# Fitting a nanobody to a vaccinia RNA polymerase subunit

A leucine in a loop of the vaccinia virus DNA-directed RNA polymerase 18 kDa subunit lies where the binding loops of a nanobody, CDR1, CDR2 and CDR3, converge. Around it, this target presents a helix, hydrophobic strand residues and an acidic stretch of loop. The structures and outcomes here are computed rather than measured, so read every effect on binding as a prediction.

Target sequence: MSSFVTNGYLPVTLEPHELTLDIKTNIRNAVYKTYLHREISGKMAKKIEIREDVELPLGEIVNNSVVINVPCVITYAYYHVGDIVRGTLNIEDESNVTIQCGDLICKLSRDSGTVSFSDSKYCFFRNGNAYDNGSEVTAVLMEAQQGIESSFVFLANIVDS

Starting nanobody: QVQLVETGGGLVQPGGSLRLSCTASGFTSRNSFEYWVRQAPGKGLEWLSGISVRTGGTSYARSVKGRFTISRDNAKNTLYLQMNSLQPDDTAVYFCVKLEFGLGLDNIHVYWGQGTQVTVSS

Here is the predicted structure of the unmutated complex.
Amino acid sequence: MSSFVTNGYLPVTLEPHELTLDIKTNIRNAVYKTYLHREISGKMAKKIEIREDVELPLGEIVNNSVVINVPCVITYAYYHVGDIVRGTLNIEDESNVTIQCGDLICKLSRDSGTVSFSDSKYCFFRNGNAYDNGSEVTAVLMEAQQGIESSFVFLANIVDS
Amino acid sequence: QVQLVETGGGLVQPGGSLRLSCTASGFTSRNSFEYWVRQAPGKGLEWLSGISVRTGGTSYARSVKGRFTISRDNAKNTLYLQMNSLQPDDTAVYFCVKLEFGLGLDNIHVYWGQGTQVTVSS
């Protein structure tokens, strides 16, 4: 996992009722709800600090909403194709095999191995090795996928020790 | 400090018109939104219309769109609300509000007028 820190403006949209009392809290909550821990365009904001040393530029009124461009210091995280990760194998069925690596979900395709069912348990077989459901495995990231909620999603292959 | 003074409220018959004014005094900023809200008896605050002081862009709540018009005279530092086709359910205290932006969130200031009563009755 790679990270970098940058200065940027994060646009947030407020509804008219959010402009009344508690505007400071409403702006802060809108920034965090919209951007914090969300995978957008291959990166995720892990930390957002709203800057107190820069003037908030007045945004635009668009229809019934106000857009405010909030100046922030943002810590982004991201993964690359080819990154090596380690996580917990999860075999739900023959078509749904994943590895959970913190904020990263690796999906294993049927081309990467074979699922078998024996002794009332699923196993994943690849290159002469058997991997039990719930075991720790190492994988290489092959292709970025559309992220979900607070997780990156990649296609991956298990890497044999 | 900014002070806001509303004028123009009163008693009007159904179908009538009123123009509310809100004059700001003190040190003011063009990096601001100004807007009207109202509070009917026994109800919460209802946002009606807003204007960006810098750009002149406007927005309206559905309940008043087409009947109310917000405008501003920059030379007089005065916000207006032209209210047409008034009905009894428009009866409320009307407030002007000025939202000023400065350095960061700690320097967002919200200023309220004292309110002006509008009563629509036969």
């Amino acid at each position: 996992m790679s990270s970098f820190v940058t200065n940027g403006y994060l646009p947030v949209t407020l509804e008219p009722h959010e402009l009344t009392l508690d505007i400071k809290t409403n702006i802060r909550n809108a920034v965090y709800k919209t951007y914090l821990h969300r995978e957008i365009s291959g990166k995720m904001a892990k930390k957002i600090e709203i800057r107190e040393d820069v003037e908030l530029p007045l945004g635009e009124i668009v229809n019934n909403s106000v857009v405010i461009n909030v100046p922030c210091v943002i810590t982004y995280a991201y993964y690359h194709v080819g990154d090596i990760v380690r996580g917990t194998l999860n075999i739900e069925d023959e078509s749904n095999v994943t590895i959970q690596c913190g904020d990263l979900i690796c999906k294993l395709s049927r081309d990467s191995g074979t699922v078998s069912f024996s002794d009332s348990k699923y196993c994943f077989f690849r290159n002469g090795n058997a991997y039990d459901n719930g075991s720790e495995v190492t994988a290489v990231l092959m292709e970025a996928q559309q992220g979900i909620e607070s997780s990156f999603v990649f296609l991956a292959n298990i890497v044999d020790s | 400090q900014v002070q806001l003074v509303e004028t123009g409220g009163g008693l009007v018959q159904p179908g009538g018109s009123l123009r509310l004014s809100c004059t700001a005094s003190g040190f003011t900023s063009r990096n601001s939104f100004e807007y009207w809200v109202r509070q009917a008896p026994g109800k919460g605050l209802e946002w009606l219309s807003g204007i960006s002081v810098r750009t002149g862009g406007t927005s309206y709540a559905r309940s008043v769109k087409g009947r109310f018009t917000i405008s501003r005279d920059n030379a007089k530092n005065t916000l207006y609300l032209q209210m047409n086709s008034l009905q009894p359910d428009d009866t409320a205290v009307y407030f002007c509000v000025k939202l000023e932006f400065g350095l960061g969130l700690d320097n967002i200031h919200v200023y309220w007028g004292q309110g002006t009563q509008v009563t629509v009755s036969s």

Numbering runs sequentially along each chain, without an antibody scheme, and that central leucine is target Leu58. Each trial edits the template, meaning the best binder so far, and is judged against it.

## The hydrophobic patch and the acidic loop

Q: What happens with F33Y + L103P, in CDR1 and CDR3?

A: The design ranks about level with the template, which stays. Binder Tyr33 keeps the phenylalanine's contacts with target Leu58, Ile61 and Val66 and adds Leu19. Binder Pro103 only grazes target Val54 and Glu55, where leucine packed. The binder also loses the backbone hydrogen bond from Gly102 to target Leu56 and the salt bridge from Asp106 to target Lys24, so gains and losses may cancel.

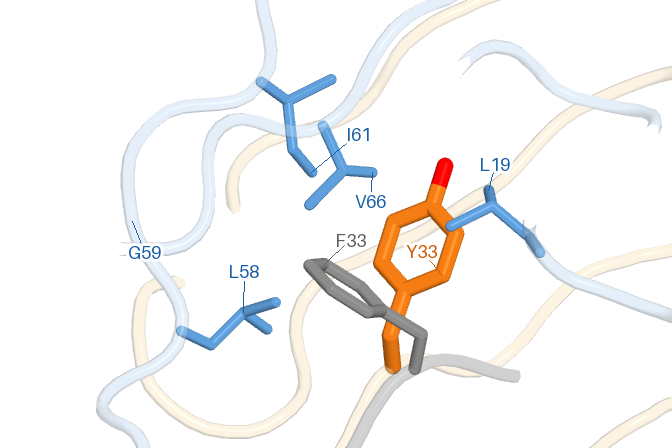
F33Y is shown with the old side chain gray, the new one orange, and target Leu19, Leu58, Ile61 and Val66 blue. Here and below, any dashes link polar atoms that lie close in one sampled model; the description keeps to bonds found in a majority of the models.

Q: How does F33Y + D106S fare?

A: It ranks better and becomes the template. Binder Tyr33 again reaches target Leu19. In CDR3, Asp106 had paired with target Lys24 but sat near the like charge of target Glu52. Serine gives up the salt bridge and hydrogen-bonds to that glutamate. Since the previous trial also carried F33Y, relief of repulsion is a plausible explanation, though neither edit is tested alone.

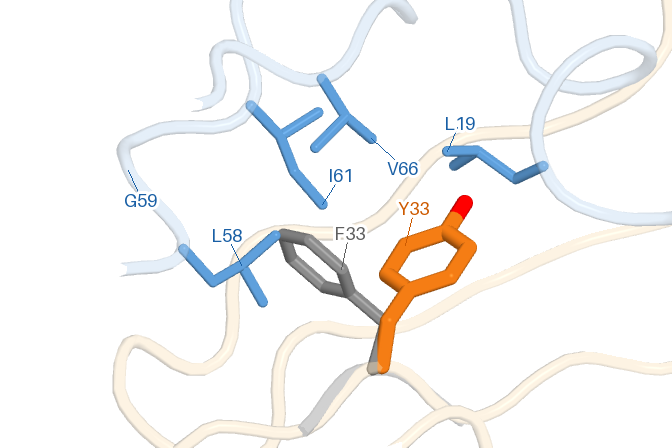
F33Y is shown beside target Leu19, Leu58, Ile61 and Val66.

Q: What comes of T55Y + L103Y + I108R, across CDR2 and CDR3?

A: The ranking hardly moves, and the edits are dropped. Binder Tyr55 finds target Gly59 and Glu60, where threonine had no lasting partner, and Tyr103 shifts toward target Asp53. Binder Arg108, however, only brushes the target helix, where isoleucine rested against Ile23 and Lys24.

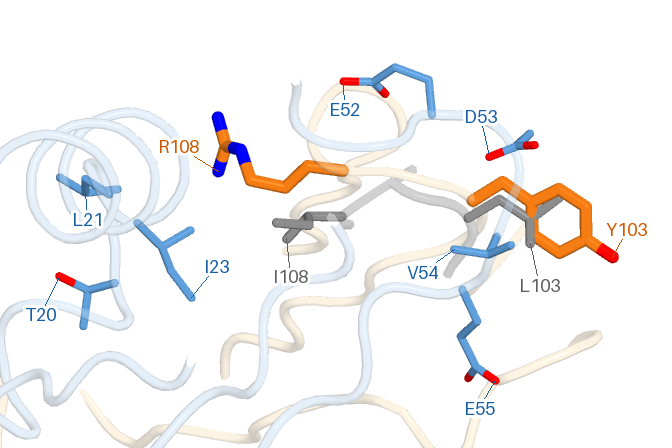
L103Y and I108R appear with target Thr20, Leu21, Ile23 and Glu52 through Glu55.

Q: Where does the CDR3 pair L103P + I108V land?

A: It scores about even, leaving the template unchanged. Binder Pro103 trades target Val54 and Glu55 for Asp53. The shorter Val108 holds target Ile23 but lets go of Lys24 and Leu56, suggesting that those contacts are dispensable here.

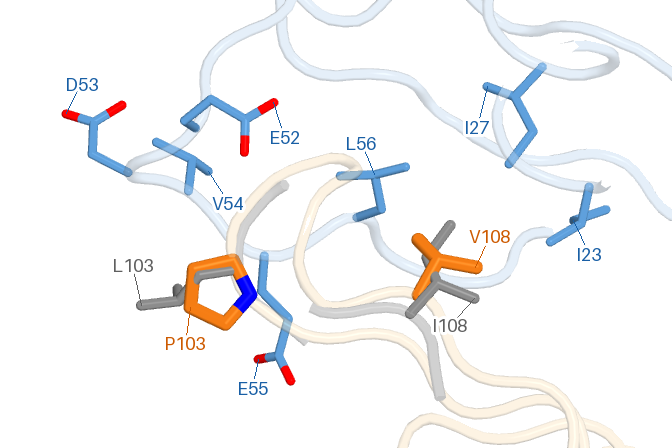
L103P and I108V appear with target Ile23, Ile27 and Glu52 through Leu56.

Q: And G102V + G104D + L105Y, in the same loop?

A: This design ranks far worse and is discarded. In the template, binder Gly102 and Gly104 pair backbone to backbone with target Leu56 and Val54, while Leu105 nestles against target Ile27, Arg28 and Ile50. The variant cannot be placed reliably, so its contacts are unknown. Replacing flexible glycines may distort the loop, and aspartate adds negative charge near an acidic surface, but no single edit can be blamed.

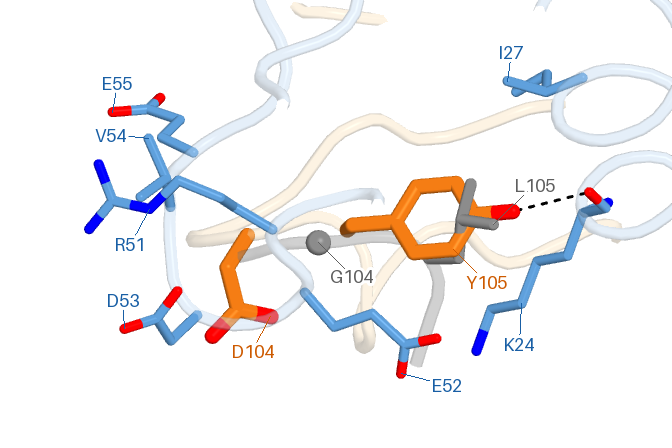
L105Y and G104D are shown with target Lys24, Ile27 and Arg51 through Glu55.

## The surface around target Leu19 and Leu58

Q: What does Y33I + T58I do in CDR1 and CDR2?

A: It scores below the template. Binder Ile33 keeps target Ile61 and Val66 and adds Gly59, but loses Leu19 and Leu58. A short, branched side chain may span this patch less well than a ring. Binder position 58 only skims target Ile61 with either residue.

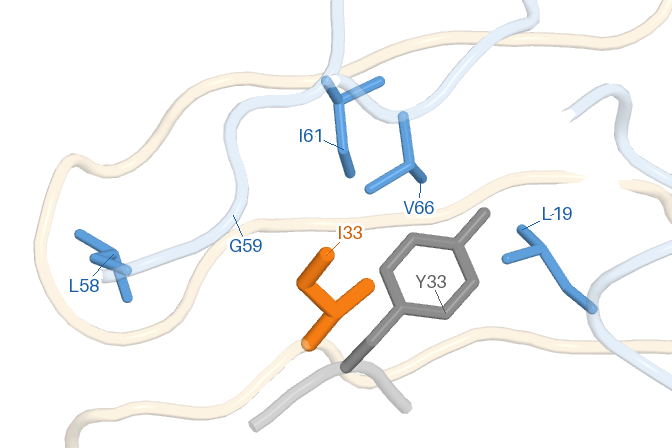
Y33I is drawn among target Leu19, Leu58, Gly59, Ile61 and Val66.

Q: How about R30D + Y33I, both in CDR1?

A: This pair also ranks worse. Binder Asp30 just grazes target Leu58, where arginine had no stable contact, and Ile33 again loses target Leu19 and Leu58. Binder Asn31 and Arg54 also lose their hydrogen bonds to the target Leu58 backbone. The edit shared with the previous trial, Y33I, is the likelier cause.

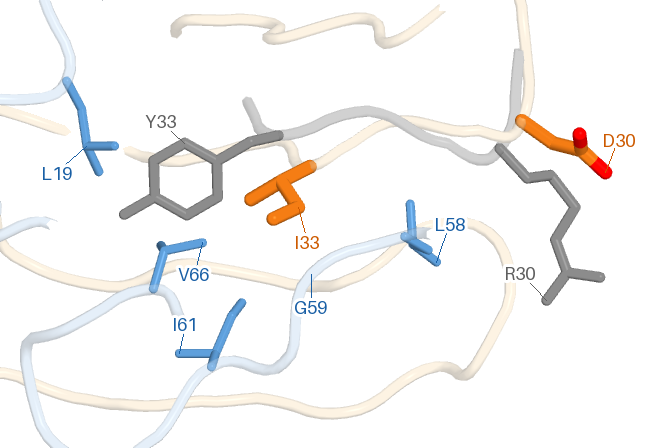
Y33I and R30D are drawn with target Leu19, Leu58, Ile61 and Val66.

Q: What follows from Y33M + Y35H, also in CDR1?

A: The result is roughly a tie, so the template stays. Binder Met33 moves to target Gly59 and Glu60. Binder His35 meets target Ile61, abandoning the tyrosine's packing on target Leu19 and Thr20 and its hydrogen bond to the Leu19 backbone. The contacts do not explain why so much rearrangement costs so little.

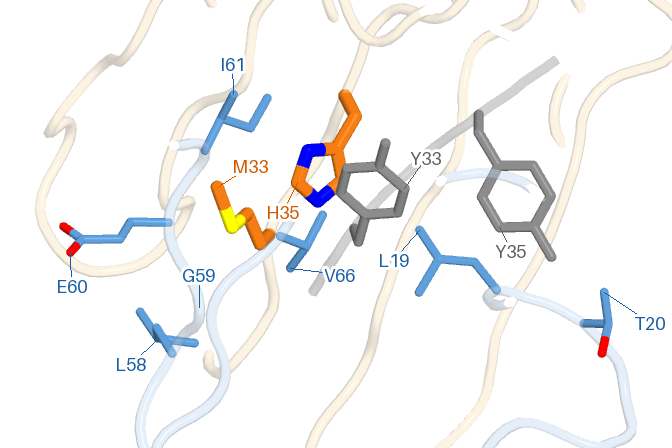
Y33M and Y35H appear with target Leu19, Thr20 and Leu58 through Ile61.

Q: How does S32I + L99I, in CDR1 and CDR3, compare?

A: It ranks about the same and is not kept. Binder position 32 remains at the fringe of target Leu58, so the added hydrophobic bulk finds little to cover. Binder Ile99 retains the leucine's contact with target Ile23 but not with Leu19.

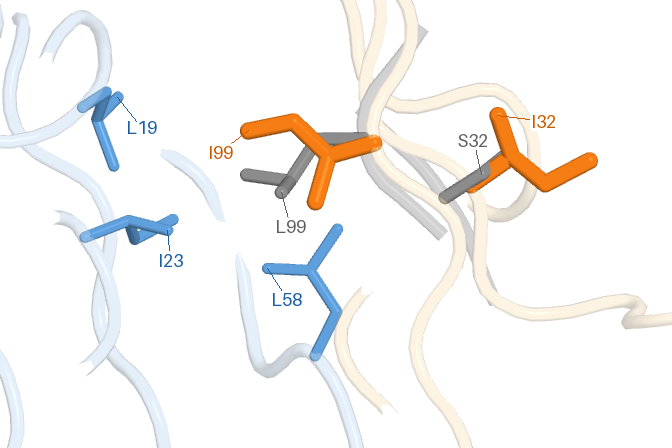
L99I and S32I are shown near target Leu19, Ile23 and Leu58.

Q: What is the effect of Y33F + T58I?

A: It probably ranks worse, and the template stands. Binder Phe33 touches the same target residues as tyrosine, and Ile58 still scarcely reaches target Ile61. Binder Leu99 loses target Leu19, but it did so in the previous trial without penalty, so the contacts offer no clear explanation.

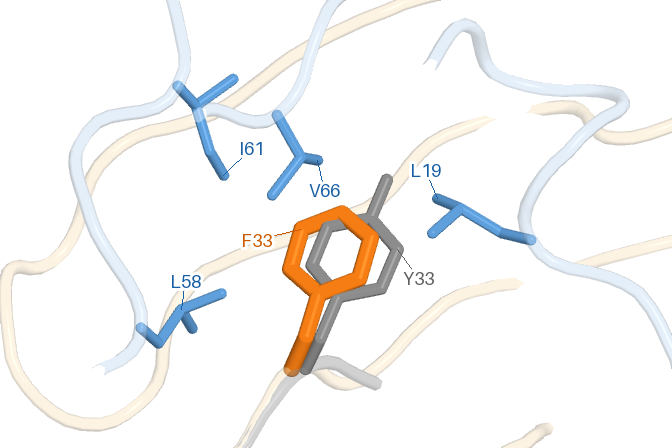
Y33F is shown against target Leu19, Leu58, Ile61 and Val66.

## Along the target's loop and neighboring strand

Q: Where does G102K + S106Y, in CDR3, rank?

A: It scores far below the template. Binder Gly102 had bonded to the target Leu56 backbone and Ser106 to target Glu52, but the variant yields no trustworthy pose for comparison. Like the earlier large drop, this one replaces Gly102, hinting that the loop needs glycine's small size or backbone freedom there.

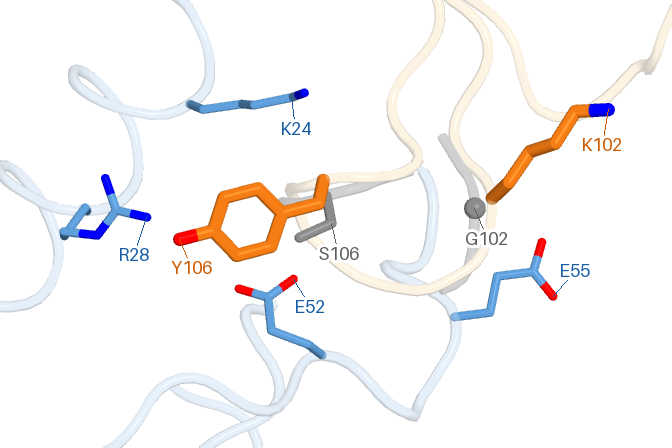
S106Y and G102K appear with target Lys24, Arg28, Glu52 and Glu55.

Q: What happens with S52I + L103P, in CDR2 and CDR3?

A: The design ranks better, and both edits enter the template. Binder Ser52 hardly reached target Leu58 and Ile61, whereas isoleucine packs against both and against Glu60. Binder Pro103 exchanges target Val54 and Glu55 for Asp53. Proline brought no gain in its earlier pairings, so filling the hydrophobic gap at binder position 52 is the likelier reason.

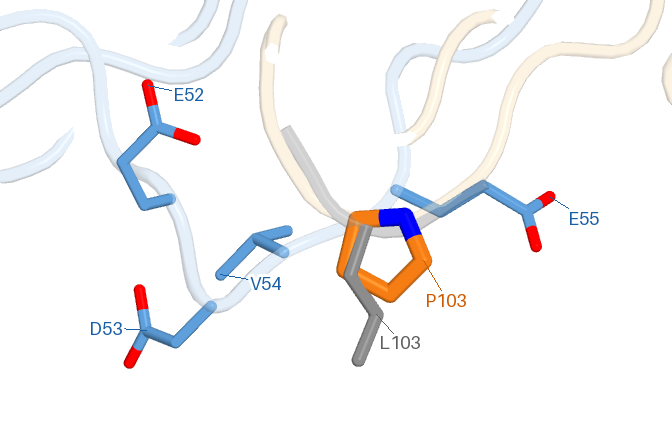
L103P is drawn beside target Glu52, Asp53, Val54 and Glu55.

Q: How does S29L + R30S + N107G, in CDR1 and CDR3, fare?

A: It scores slightly above the template and replaces it. None of these binder positions touches the target consistently, before or after. An effect on loop shape is possible, but the contacts do not account for the gain.

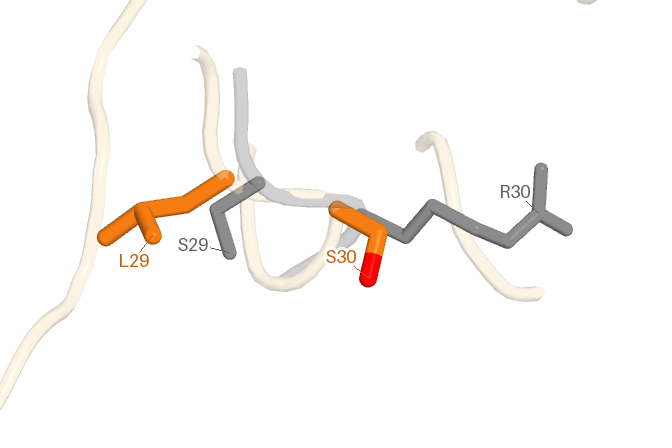
S29L and R30S are shown with no target residue close enough to draw.

Q: What comes of Y33F + L105V?

A: The pair ranks worse. Binder Phe33 preserves the contacts that tyrosine now makes, with target Leu19 and Val66. In CDR3, Val105 keeps target Arg28 and Ile50 but swaps Ile27 for Lys24. Valine may be too short to reach that hydrophobic partner, though the lost tyrosine hydroxyl could also matter.

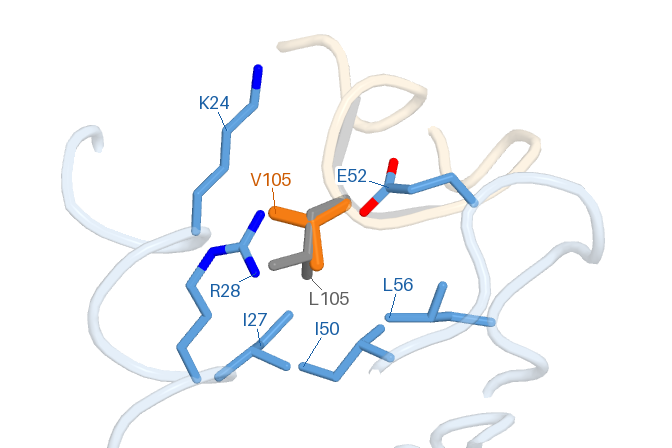
L105V is drawn among target Lys24, Ile27, Arg28 and Ile50.

Q: And Y33I + T55S + T58I, across CDR1 and CDR2?

A: This combination scores below the template. Binder Ile33 holds target Val66 but exchanges Leu19 for Leu58, while binder Ser55 and Ile58 merely brush target Glu60 and Ile61. Isoleucine at position 33 again accompanies a decline, strengthening the inference that its shape fits poorly.

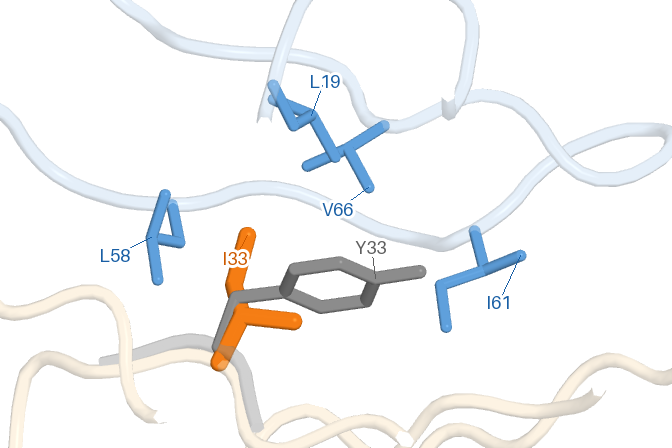
Y33I appears with target Leu19, Leu58, Ile61 and Val66.

Q: How does Y33F + R54I + T58I compare?

A: It ranks about level, and the template stays. Binder Ile54 forfeits the arginine's salt bridge to target Glu55, Phe33 keeps only target Val66, and Ile58 remains peripheral. New hydrogen bonds from binder Ser59 to target Asn64 might compensate, but they also appear in designs that rank worse.

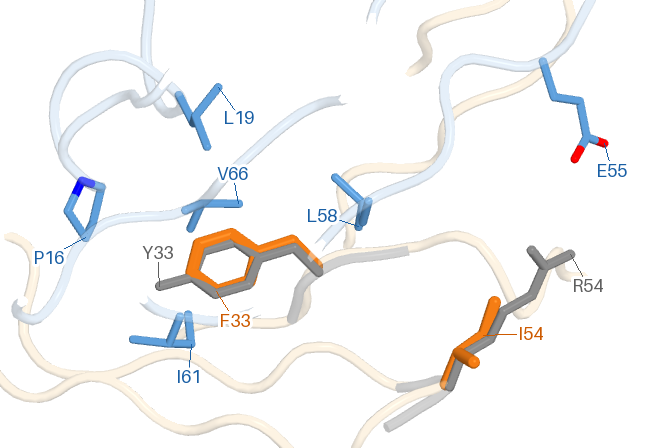
Y33F and R54I are shown with target Leu19, Glu55, Leu58 and Val66.

## CDR3 between the helix and the acidic loop

Q: What does L99W + G104W do?

A: The design scores about even and is not adopted. Binder Trp99 extends from target Leu19 to Thr20 and Ile23. Binder Trp104 moves its backbone pairing from target Val54 to Glu52 and packs against residues including target Lys24, Ile27 and Ile50. Meanwhile binder Leu105 loses target Ile27 and Arg28, so the ring may largely replace existing packing.

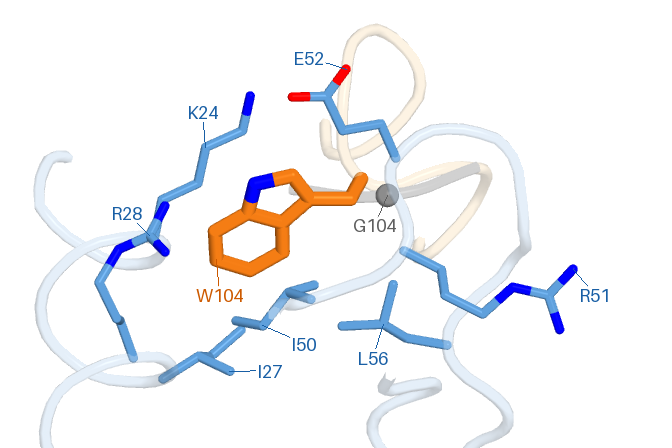
G104W is drawn among target Lys24, Ile27, Ile50, Glu52 and Leu56.

Q: Where does P103L + S106F land?

A: It ranks alongside the template, which stays. Binder Leu103 adds target Val54 and Glu55 to the proline's contact with Asp53. Binder Phe106 keeps its backbone bond to target Glu52 and replaces the serine's side-chain bond with packing. A ring is thus tolerated here, which points further toward G102K as the trouble in G102K + S106Y.

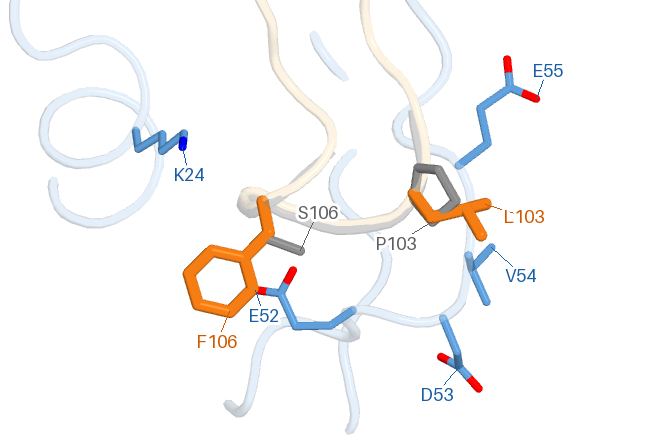
P103L and S106F appear with target Lys24 and Glu52 through Glu55.

Q: What follows from R54S + G57S + P103R, in CDR2 and CDR3?

A: The ranking is essentially unchanged, and the edits are dropped. Binder Ser54 loses the salt bridge to target Glu55. Binder Ser57 bonds to the backbone of target Ile61, which glycine only grazed, and Arg103 adds a bond to the target Asp53 backbone and packing on Val54. These gains may offset the loss.

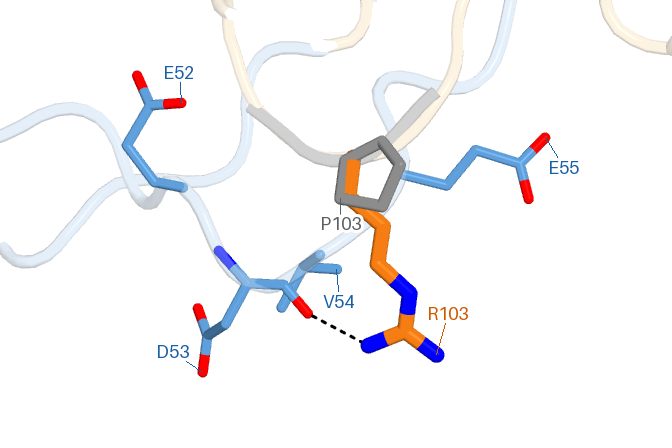
P103R is shown beside target Glu52, Asp53, Val54 and Glu55.

## The whole interface

The best design carries S29L + R30S + F33Y + S52I + L103P + D106S + N107G. It ranks far better than the starting nanobody, and its interface is predicted with moderate confidence.

Final nanobody: QVQLVETGGGLVQPGGSLRLSCTASGFTLSNSYEYWVRQAPGKGLEWLSGIIVRTGGTSYARSVKGRFTISRDNAKNTLYLQMNSLQPDDTAVYFCVKLEFGPGLSGIHVYWGQGTQVTVSS

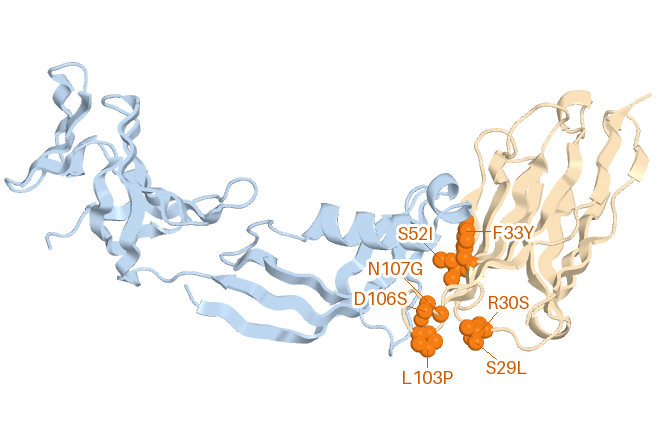
The final complex shows the target in pale blue, the binder in pale orange, and side chains that differ from the start as orange spheres.

Over the target's patch of Leu19, Leu58, Ile61 and Val66, the predictions favor tyrosine at binder position 33 and a hydrophobic side chain such as isoleucine at 52. Binder Asn31, Tyr35 and Phe101 supply surrounding hydrogen bonds and packing, though no trial shows them to be essential.

Along the acidic loop, the predictions favor glycine at binder position 102, leucine at 105 reaching target Ile27 and Ile50, and an uncharged residue such as serine at 106 beside target Glu52. Binder positions 54, 99, 103 and 108 accept varied side chains.

Because every edit came with others, these preferences remain inferences. For better predicted binding, avoid isoleucine at binder position 33, a negative charge at 106, a shortened side chain at 105 and, above all, replacing Gly102.